The starting design is an antibody Fv that sits across several β-strands and adjoining loops of its target, the Tsr0549 protein of Thermosynechococcus.

Target sequence: MSIQLSKRRECGGTWVVDVDLGRSPTAEELATLAQRYGGRCRQFQQLVWLDLPSGRITASLRLSRLTMRLGDKTLEAAIIADLQQLAEGAVVTCGMDV

Starting design: VH: QVQLQESGPGLVKPSETLSLTCTVSGGSVSNDFQFNGWIRQPPGKGLEWIGSIVAGFILLYNPSLKSRVTISVDTSKNQFSLKMNSMTAADTAVYYCARLGITFLDDSSDDPDLEFDYWGQGTLVTVSS VL: QSALTQPPSVSGAPGQRVAISCTGSSANPGAFTDFHWYQQLPRTAPKLLIYGKDKRASGVPDRFSGSQSGTSASLVITGLQPEDEADYFCQSYDNSIDSFVFGTGTKVTVL

Co-folded model of the target and the binder:
């Protein structure tokens, strides 16, 4: 399932990207994403914040939407690609004997 | 510096829907670390949390009220709103909008501090019998 | 069912010490986050007084202090002043019901 994107510029020049994954992310998926980019997760109930070196991602474990506030376009593009793969559910079902 | 101001009708008929709006100044309704929400207080009684919105899209509701409550945001006006269906005399109260801040402790495994640091003046809503 | 219980009232003369208890009713003492306290003067909105168990909010006199042990918290006012006559509420988040919860409230009367 393809992600849907909406991009806008906030006061102060920060790009904001809203991403719809088509499903809610898991805490493990968000933690893996944070670790890949040298960040950390903080969580309260369904809310998860990914604190990254160049910005922050705000997500929910119960909603398909998340918001990215990143100051690095290369990092943004890399994370969008990872989110697209996550939304497609990078499924390894080939060779299953059942 | 952050200020919250409630607006809406002070009188609601039984079975009708309450509609209140909170206007925020000195801050943003879509802030990632702040819950913008509603708390009520019946005359001479305690406080009850109704619900909150975080980051402009993440909704938390008091489970006991969830079936009757809708919270929404209008970022262009820097406002958030409460609708509460099926009002009864038991819903007569002062309604506050409030902001809750999230503070994570140095130890990342601990729950954050969650306190309501800014409150509106409150608006009395009377449900006529 | 999770609720925060406070005494309905306490009283003291000026200069005395009063204490207000706040107790979670949940069977799971780990269900509650840190406790916070609010002062509500007559006909006004609540104001944050103590947060994170024992930290005073900006502008709060040091005669106000808070403490917490397990699911029980206490607000202590030393050197009670006439302007301290108000309602006081504790607050926490109850993870067992996914809700912010407030105490039943305590009226402090200065004699």
């Amino acid at each position: 399932m393809s992600i849907q994107l909406s991009k806008r510029r906030e006061c102060g020049g920060t790009w904001v990207v809203d991403v719809d994954l088509g499903r809610s992310p898991t805490a493990e998926e968000l933690a893996t994403l944070a670790q890949r980019y040298g960040g950390r997760c903080r969580q309260f109930q369904q809310l998860v914040w990914l604190d990254l070196p160049s910005g922050r991602i705000t997500a929910s474990l119960r909603l398909s939407r998340l918001t990215m506030r990143l100051g690095d376009k290369t990092l943004e593009a890399a994370i969008i690609a990872d989110l697209q793969q996550l939304a497609e559910g990078a499924v390894v079902t080939c060779g299953m004997d059942v | 510096q952050v200020q919250l101001q409630e607006s809406g009708p002070g009188l609601v008929k039984p079975s009708e829907t309450l509609s209140l709006t909170c206007t925020v100044s000195g801050g943003s309704v879509s802030n990632d670390f702040q819950f913008n929400g509603w708390i009520r207080q019946p005359p001479g009684k305690g406080l009850e949390w109704i619900g909150s919105i975080v980051a402009g899209f993440i909704l938390l509701y008091n489970p006991s009220l969830k079936s009757r409550v809708t919270i929404s945001v209008d970022t262009s006006k820097n406002q958030f709103s409460l609708k509460m269906n099926s009002m009864t005399a038991a819903d007569t109260a002062v309604y506050y909008c409030a902001r809750l801040g999230i503070t994570f402790l140095d130890d990342s495994s601990d729950d954050p501090d969650l306190e309501f640091d800014y409150w509106g003046q409150g608006t009395l809503v009377t449900v006529s019998s | 069912q999770s609720a925060l219980t406070q005494p309905p009232s306490v009283s003291g003369a000026p200069g005395q010490r009063v204490a207000i208890s706040c107790t979670g009713s949940s069977a799971n003492p780990g269900a509650f986050t840190d406790f916070h306290w609010y002062q509500q003067l007559p006909r006004t909105a609540p104001k944050l007084l103590i947060y994170g168990k024992d930290k005073r909010a900006s502008g709060v006199p040091d005669r106000f202090s808070g403490s917490q042990s397990g699911t029980s918290a206490s607000l202590v006012i030393t050197g009670l002043q006439p302007e301290d006559e108000a309602d006081y509420f504790c607050q926490s988040y109850d993870n067992s019901i996914d809700s912010f919860v407030f105490g039943t409230g305590t009226k402090v009367t200065v004699l």

Binder residues are marked HC (heavy chain) or LC (light chain), and unmarked residues belong to the target. Numbering runs sequentially along each chain. All structures and binding effects are computed rather than measured, and may be mistaken.

In CDR-H1, HC Asp32 forms salt bridges with Arg56 and Arg69 and hydrogen bonds with Trp49 and Thr58. HC Phe33 lies against Trp49 and Arg56, and HC Phe35 against Phe44 and Leu47. CDR-H2 spreads hydrophobic side chains from Gln46 and Leu47 to Leu63 and Arg65, while CDR-H3 covers Arg42, Phe44 and Trp49. CDR-L3 meets Phe44 and Gln45.

Step 1 puts phenylalanine in place of HC Val54, which touches Leu47, and asparagine in place of HC Phe57, which rests on Leu63 and Arg65. Bearing these mutations, the binder is predicted to bind less strongly, and the starting design remains the current lead. HC Phe54 reaches Trp49 and Thr58 as well as Leu47, but HC Asn57 only grazes Leu63 and Arg65, and HC Asp32 loses its salt bridge to Arg56. A small amide probably covers this patch less well than a ring.

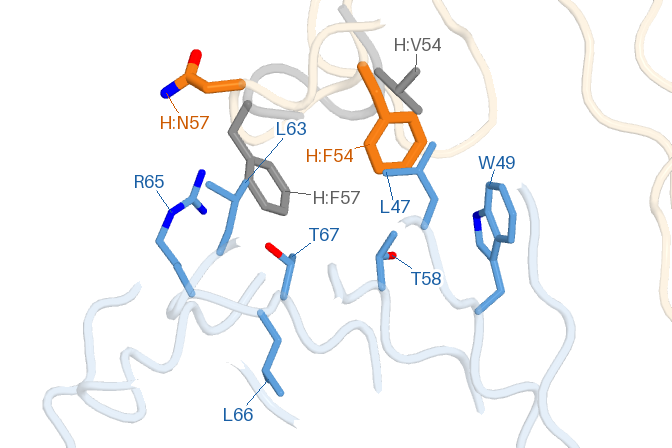
Phenylalanine in place of HC Val54 and asparagine in place of HC Phe57, with old side chains gray, new ones orange, and target residues, including Leu47, Leu63 and Arg65, blue. These views use one predicted model apiece and draw its polar contacts as dashes; the description keeps to bonds found in a majority of the models.

Step 2 tries glutamate in place of HC Asp32, the partner of Arg56 and Arg69, and leucine in place of HC Phe57, beside Leu63 and Arg65. For this variant, the predicted strength of binding shrinks, and the lead is unchanged. The complex cannot be modelled reliably, so contacts offer no explanation. Glutamate keeps the charge, but its extra length might upset the polar network.

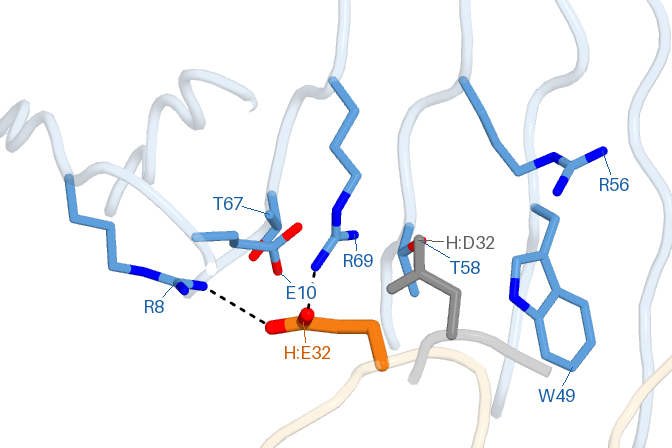
Glutamate in place of HC Asp32, with Trp49, Arg56, Thr58 and Arg69.

Step 3 introduces tyrosine in place of HC Phe33, which contacts Trp49 and Arg56, and valine in place of HC Ile102, a CDR-H3 residue also on Trp49. The computed verdict is that the pair stabilizes binding, and this variant becomes the current lead. HC Tyr33 keeps the ring's contacts and adds a hydrogen bond to Asp51, while HC Val102 scarcely reaches Trp49. HC Ser30 gains a hydrogen bond to Glu10. The new hydroxyl plausibly helps, although the two mutations are not tested separately.

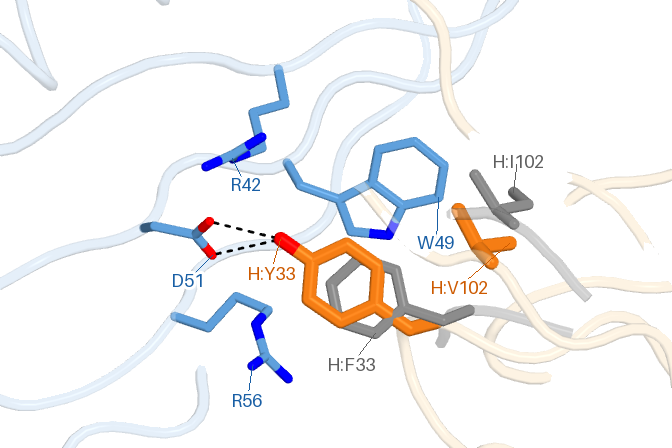
Tyrosine in place of HC Phe33 and valine in place of HC Ile102, with Trp49, Asp51 and Arg56.

Step 4 puts histidine in place of HC Val54, on Leu47, and asparagine in place of HC Phe57, which now touches Leu63, Arg65 and Leu66. This variant is modelled as a weaker binder than the current lead and is set aside. HC His54 keeps the Leu47 contact, but HC Asn57 merely brushes Leu63, and hydrogen bonds to Glu10 and Thr58 disappear. As in step 1, uncovering the hydrophobic patch is a likely cost.

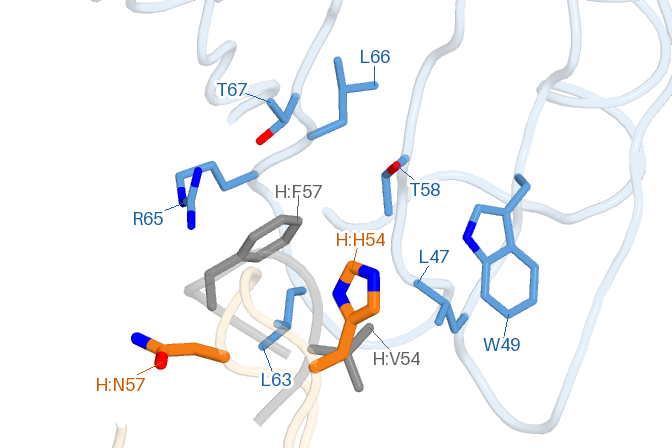
Histidine in place of HC Val54 and asparagine in place of HC Phe57, with Leu47, Leu63, Arg65 and Leu66.

Step 5 combines glycine in place of HC Phe57, on that same patch, with valine in place of HC Ile58, which contacts Gln46, Leu47 and Ser60. As far as predicted binding goes, the pair is detrimental, and it is dropped. The binder shifts on the target, HC Gly57 makes no lasting contact, and HC Val58 retains only Gln46. Trimming two neighbours probably leaves CDR-H2 with too little nonpolar surface to bury.

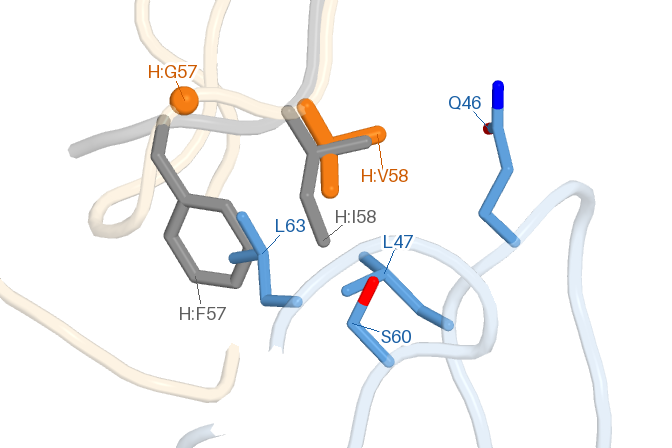
Glycine in place of HC Phe57 and valine in place of HC Ile58, with Gln46, Leu47, Ser60 and Leu63, and the old binder overlaid on the new pose.

Step 6 pairs histidine in place of HC Val54, on Leu47, with threonine in place of HC Leu59, which only skims Gln46. With these mutations applied, binding is expected to be enhanced, and both are carried forward. HC His54 stays on Leu47, and HC Thr59 has no steady partner. The retained HC Phe57 gains Leu47, Thr58 and Ala59, although some other contacts lapse, including that of HC Ile58 with Ser60. The benefit may be indirect, through better seating of the HC Phe57 ring, which the histidine variant of step 4 lacks.

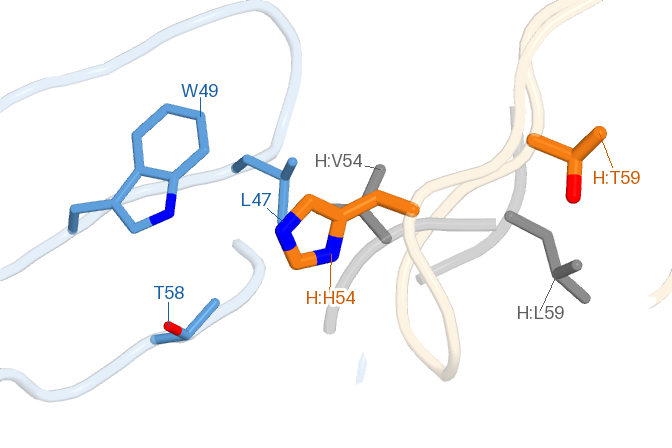
Histidine in place of HC Val54 and threonine in place of HC Leu59, with Leu47, Trp49 and Thr58.

Step 7 tests histidine in place of HC Ala55, which has no stable target contact, and glutamate in place of LC Asp98, which hydrogen-bonds to Gln45 from CDR-L3. Bearing these mutations, the binder has about the same predicted strength, and the lead stands. HC His55 also finds no partner, while LC Glu98 rests against Gln45 without the hydrogen bond. That bond may be worth little, as is common where water can substitute.

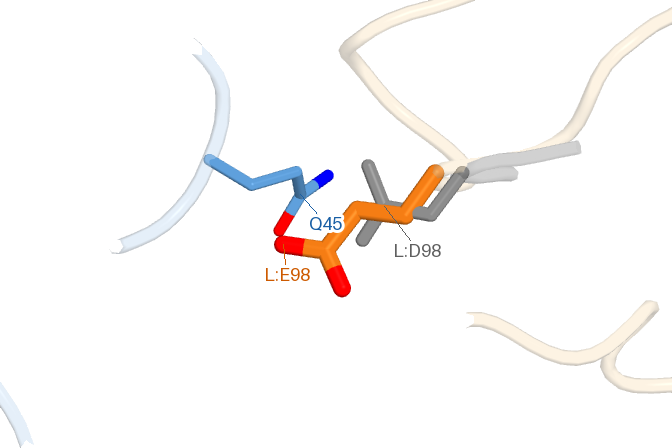
Glutamate in place of LC Asp98, with Gln45.

Step 8 puts phenylalanine in place of HC Leu60, which now lies on Phe44 and Gln45, and alanine in place of LC Ser99, which has no regular contact. For this variant, the computed strength of binding shrinks sharply, and neither mutation is kept. HC Phe60 holds Phe44 but loses Gln45, while HC Asp107 gains a backbone hydrogen bond to Arg40. The rigid ring may fit less well than leucine, but the contacts do not explain so large a drop.

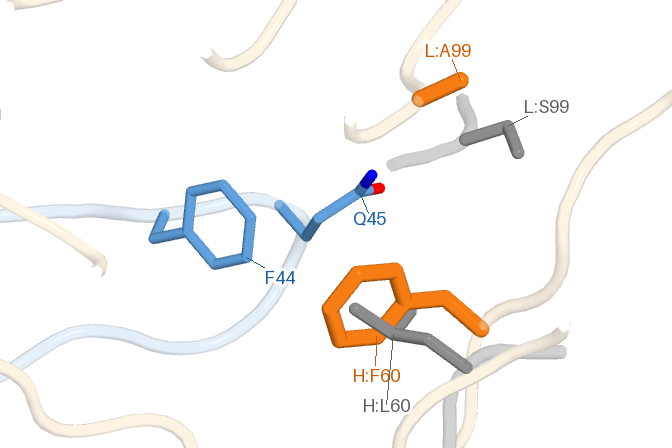
Phenylalanine in place of HC Leu60 and alanine in place of LC Ser99, with Phe44 and Gln45.

Step 9 again has phenylalanine in place of HC Leu60, on Phe44 and Gln45, now with serine in place of LC Asp34, a CDR-L1 residue without steady contact. The prediction is that the pair destabilizes binding, so the lead stays. HC Phe60 again touches only Phe44, and LC Asp98 loses its hydrogen bond to Gln45. Suspicion falls on the phenylalanine shared with step 8.

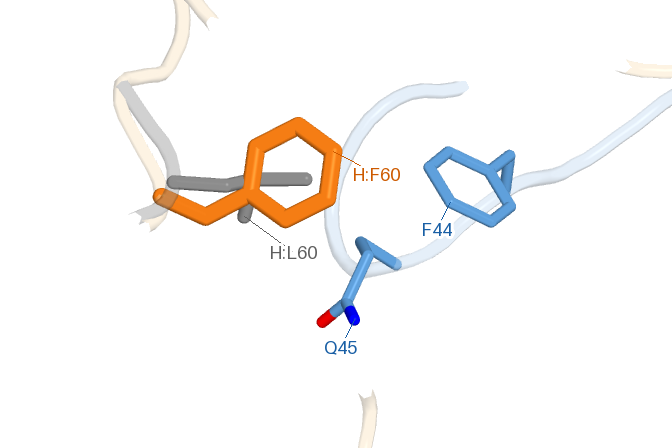
Phenylalanine in place of HC Leu60, with Phe44 and Gln45.

Step 10 alters CDR-H3, with glycine in place of HC Leu105, which has no consistent contact, and isoleucine in place of HC Pro112, which rests on Phe44. This variant is little different from the current lead in predicted binding and is not adopted. HC Gly105 makes a backbone hydrogen bond to Arg42, HC Ile112 lies against Arg42 and Gln43, and the loop gains backbone hydrogen bonds to Arg40. Losses elsewhere, including the bond from HC Tyr33 to Asp51, may offset these gains.

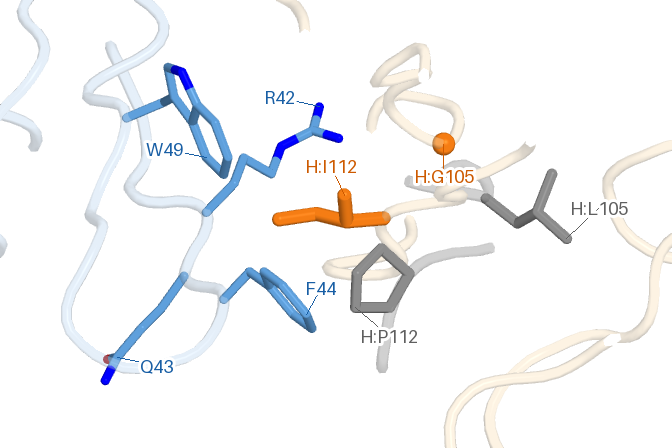
Glycine in place of HC Leu105 and isoleucine in place of HC Pro112, with Arg42, Gln43 and Phe44.

Step 11 puts phenylalanine in place of HC Gly56, which has a backbone hydrogen bond to Arg65, and glycine in place of HC Phe57, which covers Leu47, Thr58, Ala59, Leu63, Leu66 and Thr67. As far as modelled binding goes, the exchange is beneficial, and it gives the new lead. The binder repositions, and HC Phe56 takes over all the old ring's partners plus Arg65, leaving HC Gly57 without steady contact. HC Asp32 and HC Tyr33 gain packing but lose their polar links to Arg56 and Asp51, respectively. Unlike in earlier steps, removing HC Phe57 is tolerated, probably because another ring fills the patch.

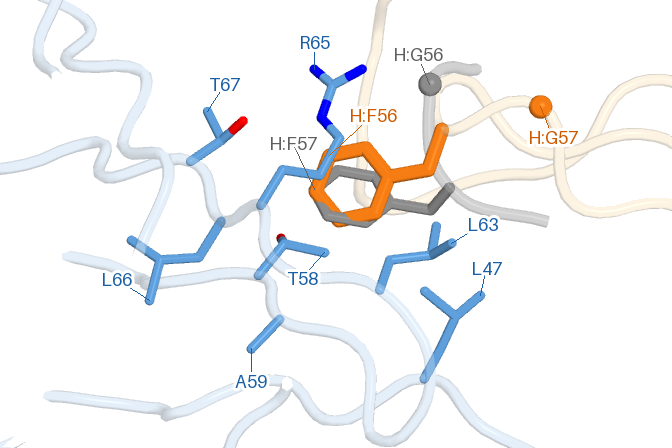
Phenylalanine in place of HC Gly56 and glycine in place of HC Phe57, with Leu47, Thr58, Leu63, Arg65 and Thr67.

Step 12 tries leucine in place of HC Phe56, which spans that patch, and phenylalanine in place of HC Leu60, on Phe44. With these mutations applied, binding is expected to be greatly reduced, and both are discarded. HC Leu56 makes only glancing contacts, whereas HC Phe60 touches both Phe44 and Gln45. Leucine seems to lack the broad, flat face the patch favors. HC Phe60 may add to the cost, though here not through losing Gln45.

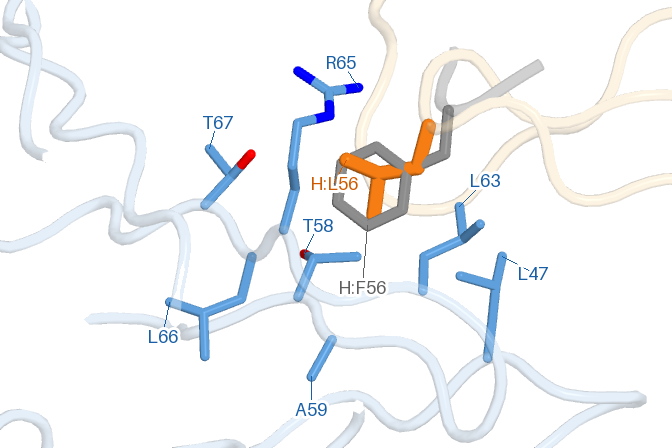
Leucine in place of HC Phe56, with Leu47, Thr58, Leu63, Arg65 and Thr67.

Step 13 introduces valine in place of HC Ile58, now against Gln46, Leu47 and Leu63, and glycine in place of HC Leu105, which grazes Arg42. Bearing these mutations, the binder is predicted to bind less strongly, and the lead is retained. HC Gly105 again hydrogen-bonds to Arg42, but HC Val58, one carbon shorter than isoleucine, misses Leu63. The polar links to Arg56 and Asp51 return, yet apparently do not make up for packing lost here and at Thr67 and Arg69.

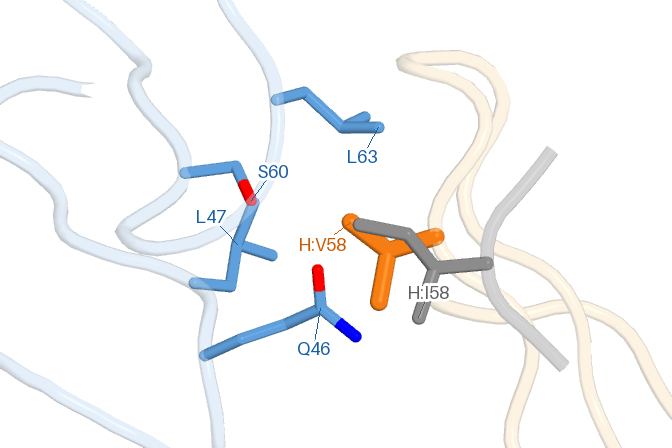
Valine in place of HC Ile58, with Gln46, Leu47, Ser60 and Leu63.

Step 14 pairs valine in place of HC Ile58, on Gln46, Leu47 and Leu63, with glutamate in place of LC Asp98, which now just brushes Gln45. For this variant, the predicted strength of binding declines, leaving the lead as it is. LC Glu98 remains marginal, and HC Val58 again loses Leu63. Its companion mutations here and in step 13 both appear in roughly neutral variants, so the valine is the likelier cause.

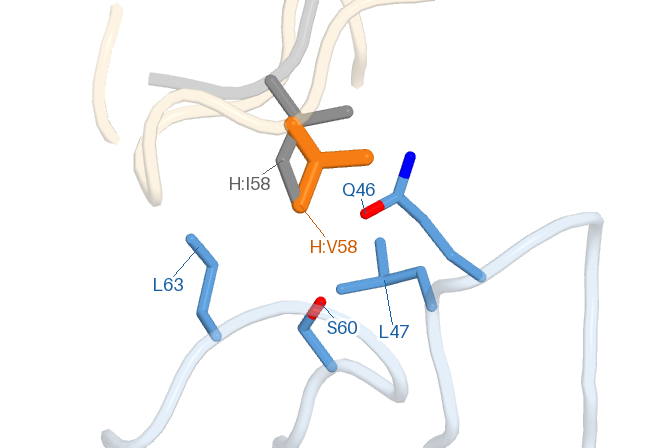
Valine in place of HC Ile58, shown with Gln46, Leu47, Ser60 and Leu63.

Step 15 puts phenylalanine in place of HC His54, on Leu47, and aspartate in place of HC Ser108, which hardly reaches Arg40. The computed verdict is roughly neutral for binding, and the lead is kept. HC Phe54 adds Phe44 to its contacts while HC Phe35 loses it, so the packing may simply be redistributed. HC Asp108 forms no salt bridge with Arg40 despite the complementary charge.

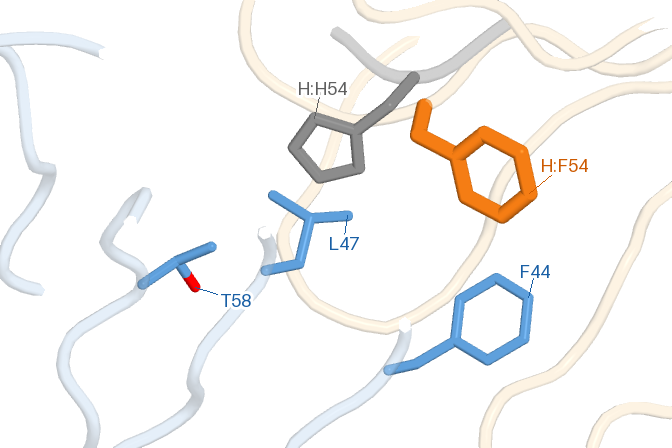
Phenylalanine in place of HC His54, with Phe44, Leu47 and Thr58.

The best design overall comes from step 11 and is predicted to bind far more strongly than the start, with a confidently modelled interface. It carries HC Tyr33 and HC Val102 from step 3, HC His54 and HC Thr59 from step 6, and HC Phe56 and HC Gly57 from step 11.

Final design: VH: QVQLQESGPGLVKPSETLSLTCTVSGGSVSNDYQFNGWIRQPPGKGLEWIGSIHAFGITLYNPSLKSRVTISVDTSKNQFSLKMNSMTAADTAVYYCARLGVTFLDDSSDDPDLEFDYWGQGTLVTVSS VL: QSALTQPPSVSGAPGQRVAISCTGSSANPGAFTDFHWYQQLPRTAPKLLIYGKDKRASGVPDRFSGSQSGTSASLVITGLQPEDEADYFCQSYDNSIDSFVFGTGTKVTVL

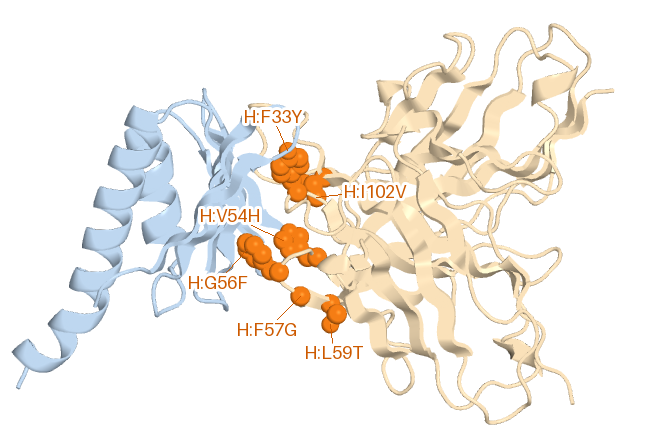
The whole final complex, with the target pale blue, the binder pale orange, and side chains that differ from the start as orange spheres.

The predictions chiefly favor an aromatic ring on the target patch formed by Leu47, Thr58, Ala59, Leu63 and Arg65 to Thr67, best supplied by HC Phe56 followed by glycine. Nearby they prefer aliphatic side chains: isoleucine at HC 58, long enough to reach Leu63, and leucine at HC 60, against Phe44. HC 54 appears to accept histidine or phenylalanine over Leu47. Because the mutations come in pairs, these individual preferences are inferences.

The favored design also keeps HC Asp32 bonded to Thr58 and Arg69, with HC Tyr33 against Arg56 and Arg69. HC Phe35, HC Pro112, HC Leu114, LC Tyr93 and LC Phe100 give Phe44 hydrophobic surroundings, and HC Val102 and HC Phe104 cover Trp49. HC Asp107, HC Ser109 and HC Asp110 supply polar partners for the strand from Arg40 to Gln43.

The predictions disfavor leaving the main patch without a ring, shortening HC Ile58 to valine, enlarging HC Leu60 to phenylalanine and, less certainly, lengthening HC Asp32 to glutamate. They generally do not reward an added hydrogen bond or salt bridge that comes at the expense of hydrophobic packing.